The target is an archaeal peptidyl-tRNA hydrolase, an enzyme that frees tRNA from unfinished peptides. The site is a patch of helices and loops where charged side chains sit beside tyrosines and accessible backbone, and the binder is an antibody Fv.

Target sequence: MNSADDEIKFVVVVRKDLGMGVGKIAGQVGHACSTVVWENPDRVANWFKYGNQKKAILKVQSESELIEIIKKAQAYGIITTIIRDAGKTQIEPNTMTCCGFGPDYSTKLDRLTGHLKLL

Starting design: VH: DVQLVESGGGLVQPGGSRKLSCAASGFESGVNVSHWVRQAPEKGLEWVAYITDEQDKTYYADTVKGRFTISRDNPKNTLFLQMTSLRSEDTAMYYCAREGGGDDDPPFSMDVWGAGTTVTVSS VL: DIQLTQSPASLAVSLGQRVTISCRASESVSSNGIDPLQWYQQKPGQPPKLLIYAAKYRASGVPARFSGSGSGTDFSLNIHPVEEDDIAMYFCQQDLHAPFTFGGGTKLEIK

Predicted complex (target, then binder):
């Protein structure tokens, strides 16, 4: 719908503690976006049609912070898209680098992640 | 125990202004006092406004949009509702409410409410 | 906006009886297998108190005689057995998206 107060968006929360460079962050966020579309084509339709693919990129400082948000999201019925490093870089393969949340209504996502700062 | 205390209500003339406050006490950790809900005399509940903790994003019911402003002072654990251009239909008991979301708390429900403060808009 | 219609608007029952209060949503409130629909109790002169969240889970400290059920557009609050302490207004509320609307309320009285 066109309720301007409750737009649809997709939120990606990035682990800032990993010290990833901007290109790596962009790649991981891109991975979250492509994965959510690939795995959930029907659920993302309104995000494309009415939400203009709106995104917000936020940060956390630890894996445990990100896991807590993931648990809340799943309990509230919000799609989670966990992205792990493929291990091509010099550091720990299979490291969780970010997670996508939604797409979903902005007020719902803001209640989940509104305590986090923008990247 | 967790307590929320609203203040700032009272009698006001149509077109007037009033600022409500909601002070949170009895908490050992952060408080997510984020909602205002009102109840007109002998009527049901109406959600009024919501604000986020860090991003300061605000949301309003259509009935108050443009006239009411929600805000917060996080160091003081205080939530505010600035009301302007008041009308007789704004007469209500105004409650603030905490949003659940702790470890085992129900997520995103209003699990703690204040006792309310009454705003009466009358000439 | 999601409209919530409660029925009945009021009822009176004897102690020990079963009460069923209905809440119908104008559109589905389901999201990924979860129904963010709450029930609140409001005793005379008091603020609302959370009873049921996500359609079916009791909030902490709520007696087992309260239960919630339903999904999608049709939800129920069940009280059995009814006790004198249950005299109150009961409201459903959807939390899928803003505005976070409430039902019109149901008044429960004891005969």
């Amino acid at each position: 719908m066109n309720s301007a107060d409750d737009e649809i968006k997709f939120v990606v929360v990035v682990r800032k503690d990993l010290g990833m460079g901007v290109g790596k962050i962009a790649g991981q966020v891109g991975h979250a976006c492509s994965t959510v579309v690939w795995e959930n084509p029907d659920r993302v339709a309104n995000w494309f049609k009415y939400g203009n693919q709106k995104k917000a990129i936020l940060k956390v400082q630890s894996e445990s912070e990100l896991i807590e948000i993931i648990k809340k999201a799943q309990a509230y019925g919000i799609i989670t898209t966990i992205i792990r490093d493929a291990g091509k870089t010099q550091i720990e393969p299979n490291t969780m680098t970010c997670c996508g949340f939604g797409p979903d209504y902005s007020t719902k996502l803001d209640r989940l992640t509104g305590h986090l700062k923008l990247l | 125990d967790v307590q929320l205390v609203e203040s700032g209500g009272g009698l006001v003339q149509p077109g007037g202004s009033r600022k409500l406050s909601c002070a949170a006490s009895g908490f050992e950790s952060g408080v997510n006092v984020s909602h205002w809900v009102r109840q007109a005399p002998e009527k049901g509940l109406e959600w009024v406004a919501y604000i986020t903790d860090e991003q300061d994003k605000t949301y309003y019911a259509d009935t108050v949009k443009g006239r009411f402003t929600i805000s917060r002072d996080n160091p003081k654990n205080t939530l505010f509702l600035q009301m302007t251009s008041l009308r007789s239909e704004d007469t209500a008991m105004y409650y603030c409410a905490r949003e659940g979301g702790g470890d085992d708390d129900p997520p995103f429900s209003m699990d703690v409410w204040g006792a309310g403060t009454t705003v009466t808009v009358s000439s | 906006d999601i409209q919530l219609t409660q029925s009945p608007a009021s009822l009176a029952v004897s102690l020990g009886q079963r009460v069923t209060i209905s809440c119908r949503a104008s559109e589905s409130v389901s999201s990924n297998g979860i129904d963010p629909l709450q029930w609140y109790q409001q005793k005379p002169g008091q603020p609302p108190k959370l009873l049921i969240y996500a359609a079916k889970y009791r909030a902490s400290g709520v007696p087992a005689r309260f239960s919630g059920s339903g999904s999608g557009t049709d939800f129920s609050l069940n009280i059995h057995p009814v006790e004198e302490d249950d005299i109150a207004m009961y409201f459903c509320q959807q939390d899928l998206h803003a505005p976070f609307t409430f039902g019109g309320g149901t008044k429960l009285e004891i005969k």

Binder residues are marked HC (heavy chain) or LC (light chain), and unmarked residues belong to the target. Numbering is sequential along each chain rather than by an antibody scheme. All structures and binding effects here are computed, not measured.

Problem: What happens when HC p.Thr52Lys, HC p.Tyr59Phe, LC p.Ser31Thr and LC p.Leu96Tyr arrive together? HC Thr52 rests against Asp110 and Gly114, and HC Tyr59 touches Thr107 and hydrogen-bonds to Asp110. LC Ser31 bonds to Lys108 and the Gly77 backbone, while LC Leu96 grazes Tyr105 and Lys108.

Solution: The variant is predicted to diminish binding sharply, so the starting design remains the running best. No reliable pose emerges. Losing the tyrosine hydroxyl that bonds to Asp110 may contribute, but the four changes cannot be separated.

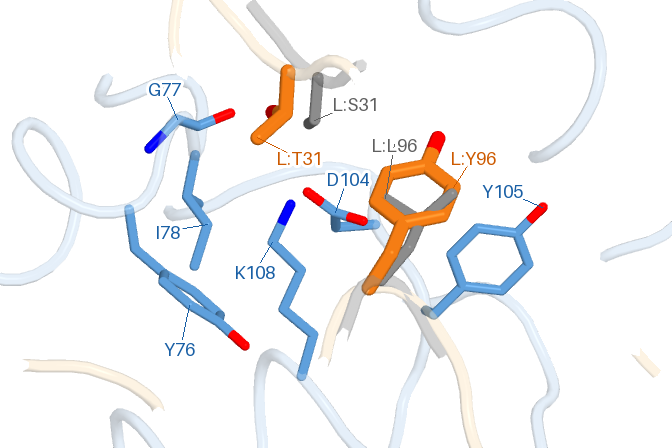
LC p.Ser31Thr and LC p.Leu96Tyr are overlaid on the earlier pose near Gly77, Tyr105 and Lys108, with old side chains gray, new ones orange and target residues blue. These views use one predicted model apiece and draw its polar contacts as dashes; the discussion ignores those that don't recur across predictions.

Problem: How do HC p.Phe108Pro and LC p.Asp95Ile fare? HC Phe108 lies against Tyr76, Arg111 and Leu112, with its backbone bonded to Arg111. LC Asp95 forms a salt bridge with that arginine.

Solution: Predicted binding diminishes greatly, and the pair is dropped. The complex is too uncertain to inspect, though removing a ring and a charge around Arg111 together may be costly in this setting.

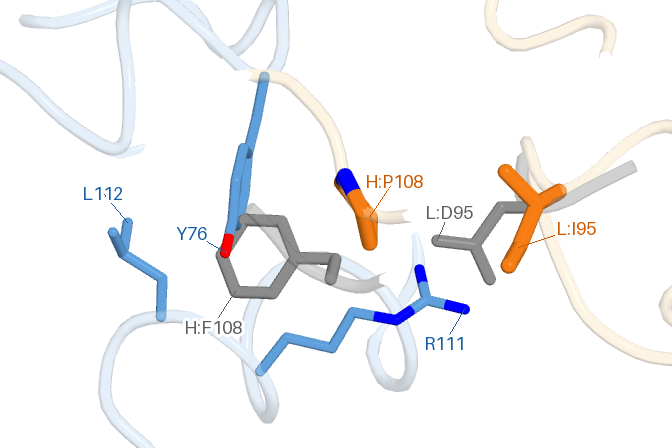
HC p.Phe108Pro and LC p.Asp95Ile are shown with Tyr76, Arg111 and Leu112.

Problem: What if LC p.Asp95Ile comes with HC p.Val31Asn and LC p.Leu96Glu instead? LC Asp95 pairs with Arg111, LC Leu96 brushes Tyr105 and Lys108, and HC Val31 has no lasting contact.

Solution: This combination is predicted to boost binding and becomes the running best. LC Ile95 sits against Tyr76 and Arg111, bonding to the latter through its backbone. LC Glu96 gains a salt bridge with Lys108, despite the like charge of nearby Asp104, and HC Asn31 stays off the target. The new packing and charge pair plausibly outweigh the lost bridge.

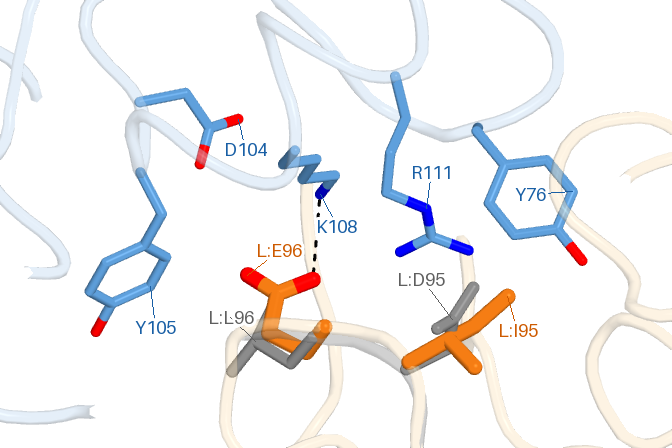
LC p.Asp95Ile and LC p.Leu96Glu appear beside Tyr76, Asp104, Lys108 and Arg111.

Problem: What do four new aromatic side chains do, in HC p.Tyr59His, HC p.Pro107Phe, LC p.His97Trp and LC p.Pro99Tyr? HC Tyr59 contacts Thr107 and Asp110, HC Pro107 meets Tyr76, LC His97 touches Asp6 and Tyr105, and LC Pro99 skims Ser3.

Solution: They are predicted to diminish binding severely and are discarded. With no dependable structure, crowding and altered loop shape after the loss of two prolines are only possibilities.

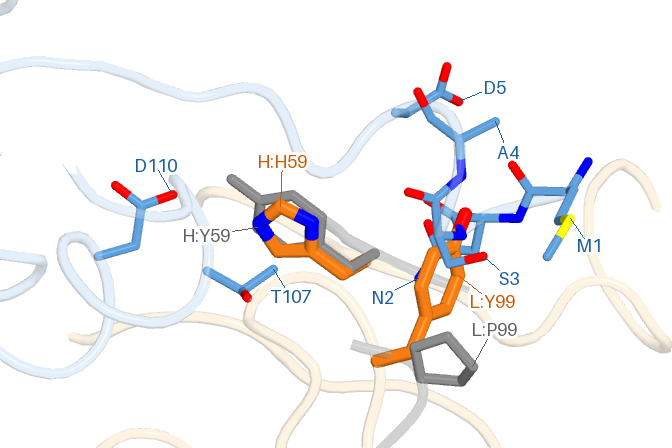
HC p.Tyr59His and LC p.Pro99Tyr are overlaid on the earlier pose near Ser3, Thr107 and Asp110.

Problem: How does the interface respond to HC p.Phe108Leu and LC p.Pro99Ile? HC Phe108 contacts Tyr76, Arg111 and Leu112, whereas LC Pro99 hardly reaches Ser3.

Solution: Computed binding is much diminished, and neither change stays. Leucine keeps the hydrophobic character of phenylalanine, but the binder cannot be placed reliably, and either change could be responsible.

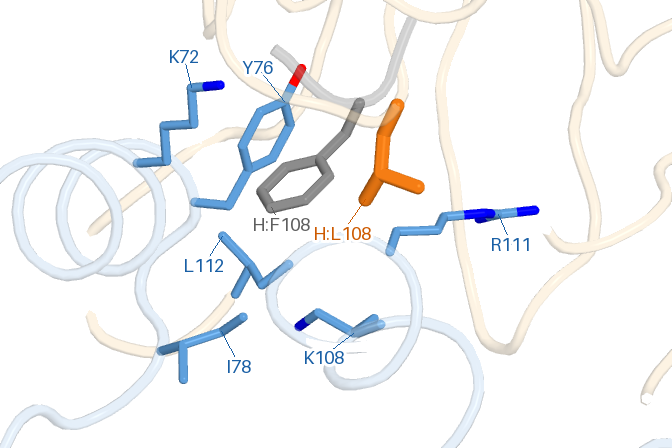
HC p.Phe108Leu is shown among Tyr76, Arg111 and Leu112.

Problem: What follows from HC p.Tyr50Asn, HC p.Gly101Ile, HC p.Phe108Ile and LC p.Pro99Phe? HC Tyr50 bonds to the Asp110 backbone and, like HC Phe108, flanks Arg111. HC Gly101 lightly touches Glu68 and Lys72, as LC Pro99 does Ser3.

Solution: The set is predicted to diminish binding steeply and is rejected. It yields no trustworthy pose, although stripping two rings from around Arg111 is a reasonable suspect.

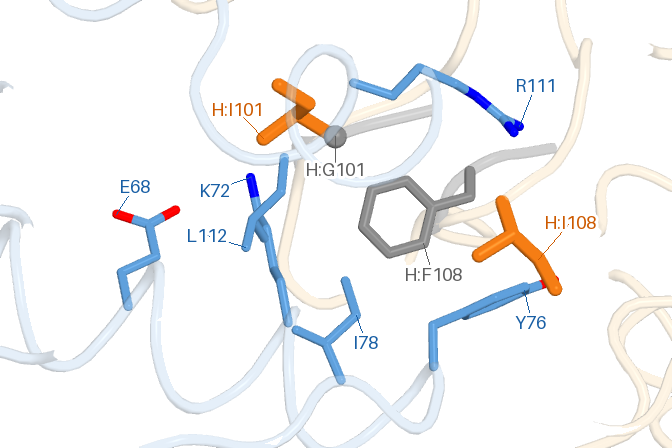
HC p.Phe108Ile and HC p.Gly101Ile are overlaid on the earlier pose near Glu68, Lys72, Tyr76 and Arg111.

Problem: What is the effect of HC p.Glu54Arg, LC p.Tyr53Leu and LC p.Glu96Trp? HC Glu54 bonds backbone to backbone with Gly114 and lies along His115, Leu116 and Lys117. LC Glu96 pairs with Lys108, and LC Tyr53, in the framework, has no regular partner.

Solution: Predicted binding is greatly diminished, and the running best stands. The geometry is unresolved, but both glutamates sit beside target lysines, so removing their negative charges probably hurts.

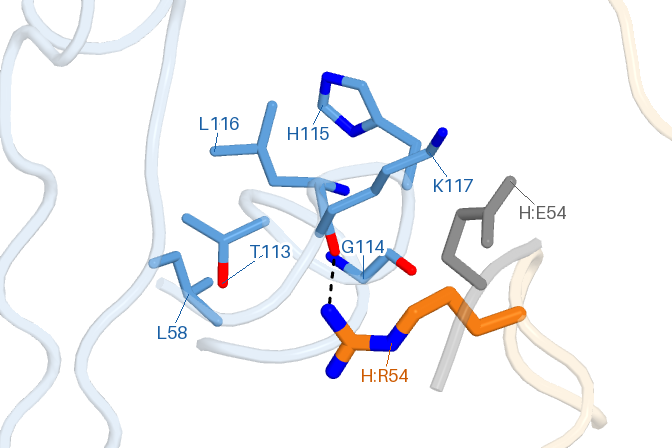
HC p.Glu54Arg appears with Gly114, His115, Leu116 and Lys117.

Problem: Where do HC p.Lys57Tyr and LC p.Ala98His lead? HC Lys57 sits near the like-charged Lys9. LC Ala98 rests on Thr107 and bonds through its backbone to Asp6.

Solution: The pair is predicted to diminish binding heavily and is set aside, with no clear pose. Any relief of repulsion may be outweighed by the difficulty of fitting two rings.

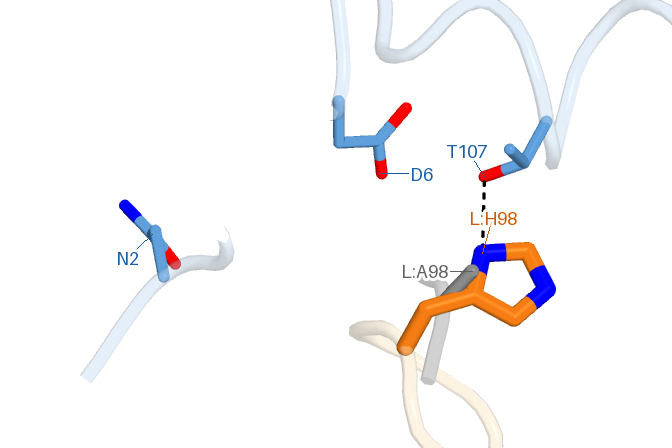
LC p.Ala98His is shown near Asn2, Asp6 and Thr107.

Problem: What comes of HC p.Glu99Asp, HC p.Asp105Gly and LC p.Pro36Leu? HC Glu99 forms a salt bridge with Arg111, LC Pro36 touches Tyr76, and HC Asp105 makes no consistent contact.

Solution: The three are predicted to boost binding and are carried forward. HC Asp99 keeps the bridge on a shorter side chain, LC Leu36 still meets Tyr76, and HC Gly105 remains unengaged. LC Ser31 gains packing against Gly77, while LC Ile34 loses Tyr76 and LC Ile95 loses Arg111. These mixed shifts do not clearly explain the gain.

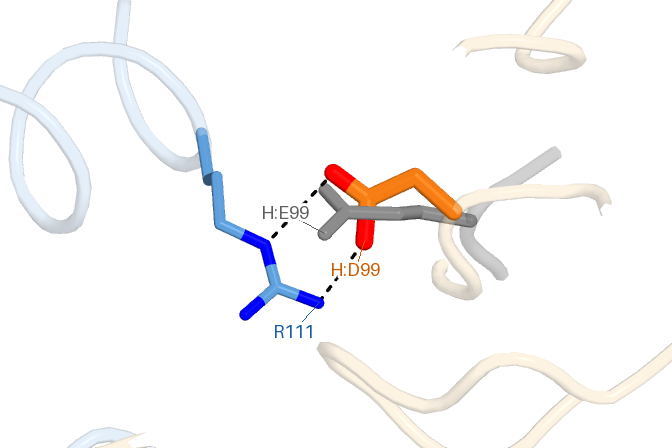
HC p.Glu99Asp is shown beside Arg111.

Problem: How does HC p.Phe108Pro do alongside LC p.Asn32Phe? HC Phe108 now touches Lys72 as well as Tyr76, Arg111 and Leu112. LC Asn32 hydrogen-bonds to Arg43 and lies against Gly77.

Solution: Modelled binding diminishes sharply, and the variant is dropped without a credible pose. A phenylalanine side chain cannot reproduce the bond to Arg43, which may be part of the cost.

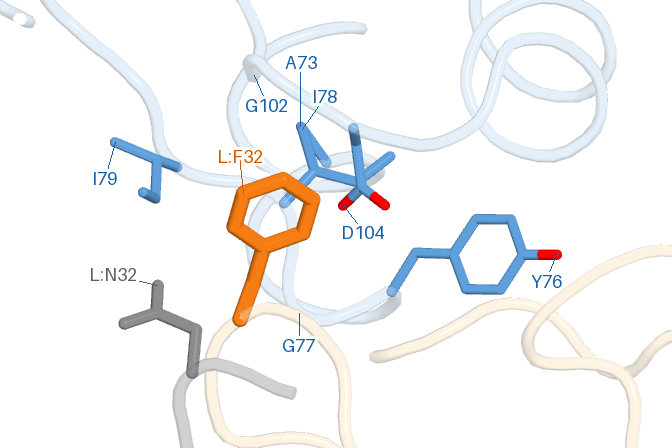
LC p.Asn32Phe is overlaid on the earlier pose near Tyr76, Gly77 and Ile79.

Problem: And what of HC p.Phe108Pro with HC p.Asn32Asp, HC p.Pro106Gly and LC p.Phe100Leu? Both phenylalanines touch Arg111, with HC Phe108 also reaching Lys72, Tyr76 and Leu112. HC Asn32 and HC Pro106 lack stable contacts.

Solution: This variant is predicted to boost binding and takes over as the running best. HC Pro108 retains Tyr76 and Arg111, including the backbone hydrogen bond, and LC Leu100 still meets Arg111. HC Gly106 grazes Ala75, while HC Asp32 stays unengaged. New packing joins HC Tyr59 to Ser106, HC Pro107 to Tyr76 and LC Glu96 to Tyr105.

The same proline appears in two rejected variants, so its company evidently matters. Perhaps a flexible glycine two positions earlier lets the loop accommodate it, though no variant isolates that idea.

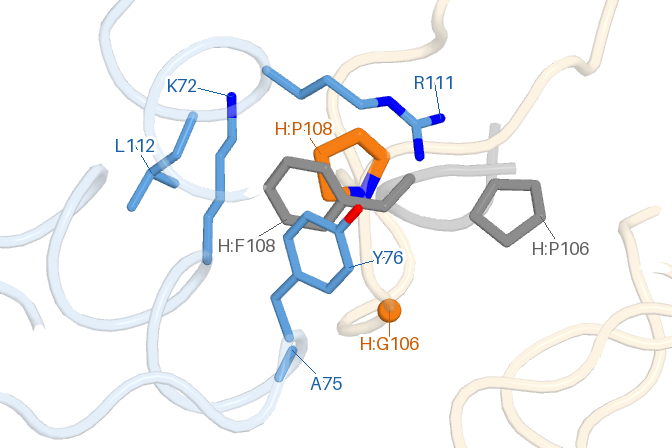
HC p.Phe108Pro and HC p.Pro106Gly appear with Ala75, Tyr76 and Arg111.

Problem: What do HC p.Asp53Thr and HC p.Lys57Asn do in the second heavy-chain binding loop? HC Asp53 leans on His115, and HC Lys57 now touches Asp110.

Solution: Together they are predicted to boost binding, and both join the running best. HC Asn57 adds a hydrogen bond to Asp110, while HC Thr53 only brushes Gly114 and His115. HC Tyr50 gains packing with Asp110, and HC Gln55 with Leu58. The short amide may suit Asp110 better than a long, mobile lysine does, although the two changes share the credit.

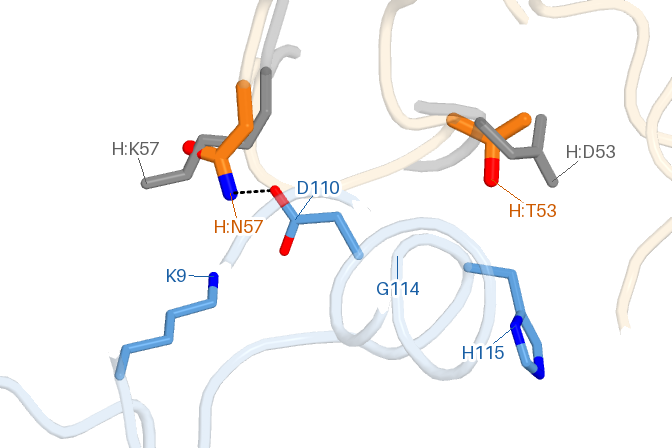
HC p.Lys57Asn and HC p.Asp53Thr are shown with Asp110, Gly114 and His115.

Problem: How do LC p.Ala59Glu and LC p.His97Arg compare with the running best? LC Ala59 has no persistent contact, and LC His97 lies against Asp6 and Tyr105.

Solution: Predicted binding is essentially unchanged, so neither is adopted. LC Arg97 keeps Tyr105 but loses Asp6, LC Glu59 finds no partner, and LC Leu36 picks up Lys108. These small trades may cancel.

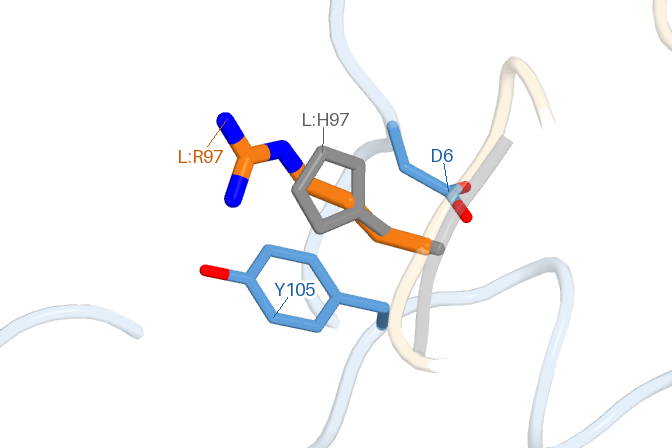
LC p.His97Arg appears beside Asp6 and Tyr105.

Problem: What about LC p.Ile34Val with LC p.His97Tyr? LC Ile34 covers Ala75 and Gly77, and LC His97 touches Asp6 and Tyr105.

Solution: Computed binding holds about level, and the running best stays. Both new residues keep the old partners, though LC Ser31 loses its packing against Gly77. The two positions seem to allow some variety.

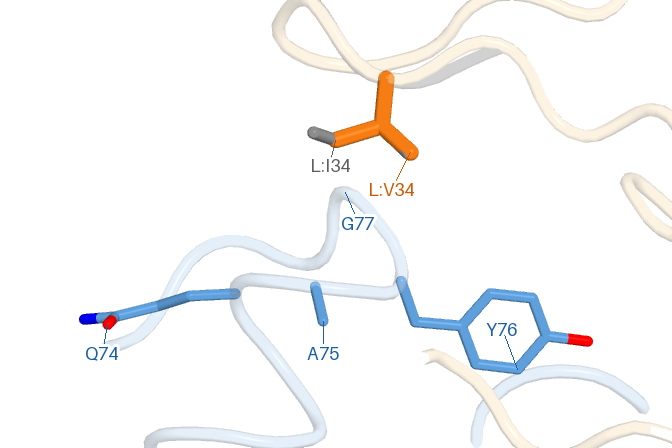
LC p.Ile34Val is shown near Ala75 and Gly77.

Problem: What results from HC p.Thr52Arg, HC p.Glu54Asn, HC p.Met110Trp and LC p.Ser31Asn? HC Thr52 meets Asp110 and Gly114, and HC Glu54 now has a salt bridge with Lys117. HC Met110 skims Arg111, and LC Ser31 bonds to Gly77 and Lys108.

Solution: The variant is predicted to diminish binding greatly and is discarded. Its placement is uncertain, but the lost charge pair and extra bulk near Asp110 and Arg111 could both contribute.

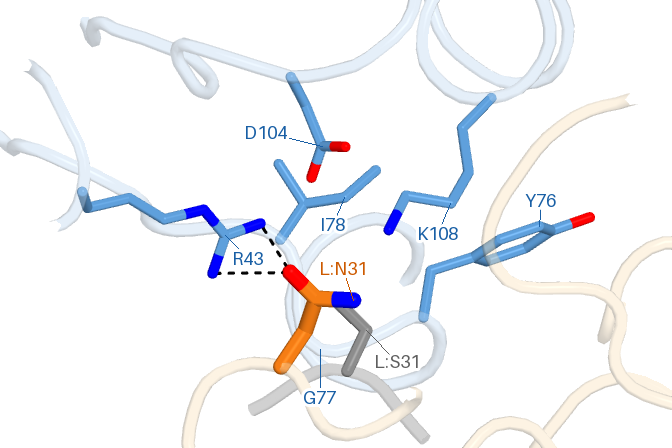
LC p.Ser31Asn appears with Arg43, Gly77 and Lys108.

Problem: What happens when HC p.Gln55Ser shortens one polar side chain and HC p.Asn57Gln lengthens another? HC Gln55 touches Leu58 and Gly114 and bonds to the backbones of Thr113 and Leu116. HC Asn57 bonds to Asp110.

Solution: The pair is predicted to diminish binding and is not kept. HC Ser55 has no steady hold on the target, and HC Gln57 touches Asp110 without the hydrogen bond. HC Tyr50 also loses Asp110, and HC His35 loses Arg111. Length probably matters at these positions because hydrogen bonds depend on distance and angle.

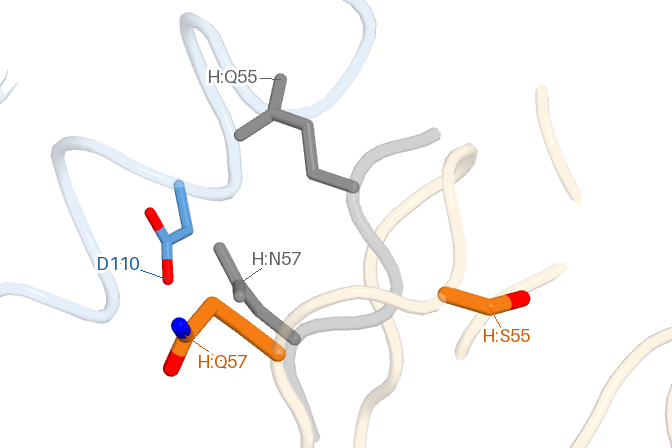
HC p.Gln55Ser and HC p.Asn57Gln are shown with Asp110, the old binder overlaid on the new pose.

Problem: How do HC p.Tyr59Asp, HC p.Gly106Leu, LC p.Ser31Tyr and LC p.Ala98Thr play out? HC Tyr59 spans Ser106, Thr107 and Asp110, and HC Gly106 grazes Ala75. LC Ser31 bonds to Gly77 and Lys108, and LC Ala98 meets Asp6 and Thr107.

Solution: Predicted binding diminishes severely, and the changes are rejected. No convincing pose is available. Placing an acid beside Asp110 and enlarging three small residues are plausible liabilities.

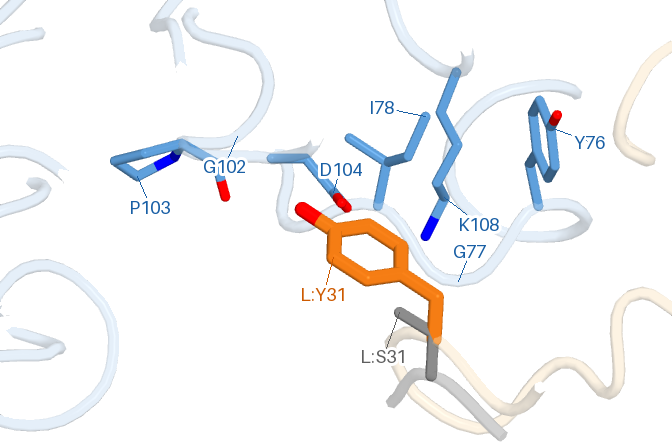
LC p.Ser31Tyr is overlaid on the earlier pose near Gly77, Asp104 and Lys108.

The overall best is the variant that adds HC p.Asp53Thr and HC p.Lys57Asn. It inherits HC p.Val31Asn, HC p.Asn32Asp, HC p.Glu99Asp, HC p.Asp105Gly, HC p.Pro106Gly and HC p.Phe108Pro, along with LC p.Pro36Leu, LC p.Asp95Ile, LC p.Leu96Glu and LC p.Phe100Leu. It is predicted to bind far better than the start, with a confidently modelled interface.

Final design: VH: DVQLVESGGGLVQPGGSRKLSCAASGFESGNDVSHWVRQAPEKGLEWVAYITTEQDNTYYADTVKGRFTISRDNPKNTLFLQMTSLRSEDTAMYYCARDGGGDDGGPPSMDVWGAGTTVTVSS VL: DIQLTQSPASLAVSLGQRVTISCRASESVSSNGIDLLQWYQQKPGQPPKLLIYAAKYRASGVPARFSGSGSGTDFSLNIHPVEEDDIAMYFCQQIEHAPLTFGGGTKLEIK

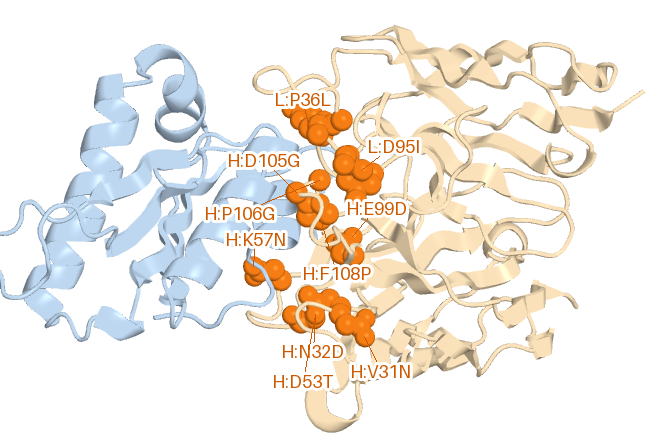
The final complex shows the target in pale blue and the binder in pale orange, with side chains that differ from the start as orange spheres.

So what does this target want? The predictions favor surrounding Arg111 with an acid at HC 99 and packing from HC Tyr50, HC Pro108 and LC Leu100, plus a backbone hydrogen bond from HC 108. Tyr76 suits nonpolar neighbors at HC 107, HC 108, LC 36 and LC 95. Around that core, they favor polar groups with suitable reach: HC Asn57 and HC Tyr59 for Asp110, HC Gln55 for the Thr113 and Leu116 backbones, LC Ser31 for Gly77, and LC Asn32 for Arg43. Glutamates at HC 54 and LC 96 complement Lys117 and Lys108, while LC 34 and LC 97 leave some freedom.

The predictions disfavor variants that remove those polar partners, put long basic side chains at HC 52, enlarge LC Ser31 or LC Ala98, or replace LC Pro99. Each warning comes from grouped changes, and as proline at HC 108 shows, a change from a rejected variant may still serve in another combination.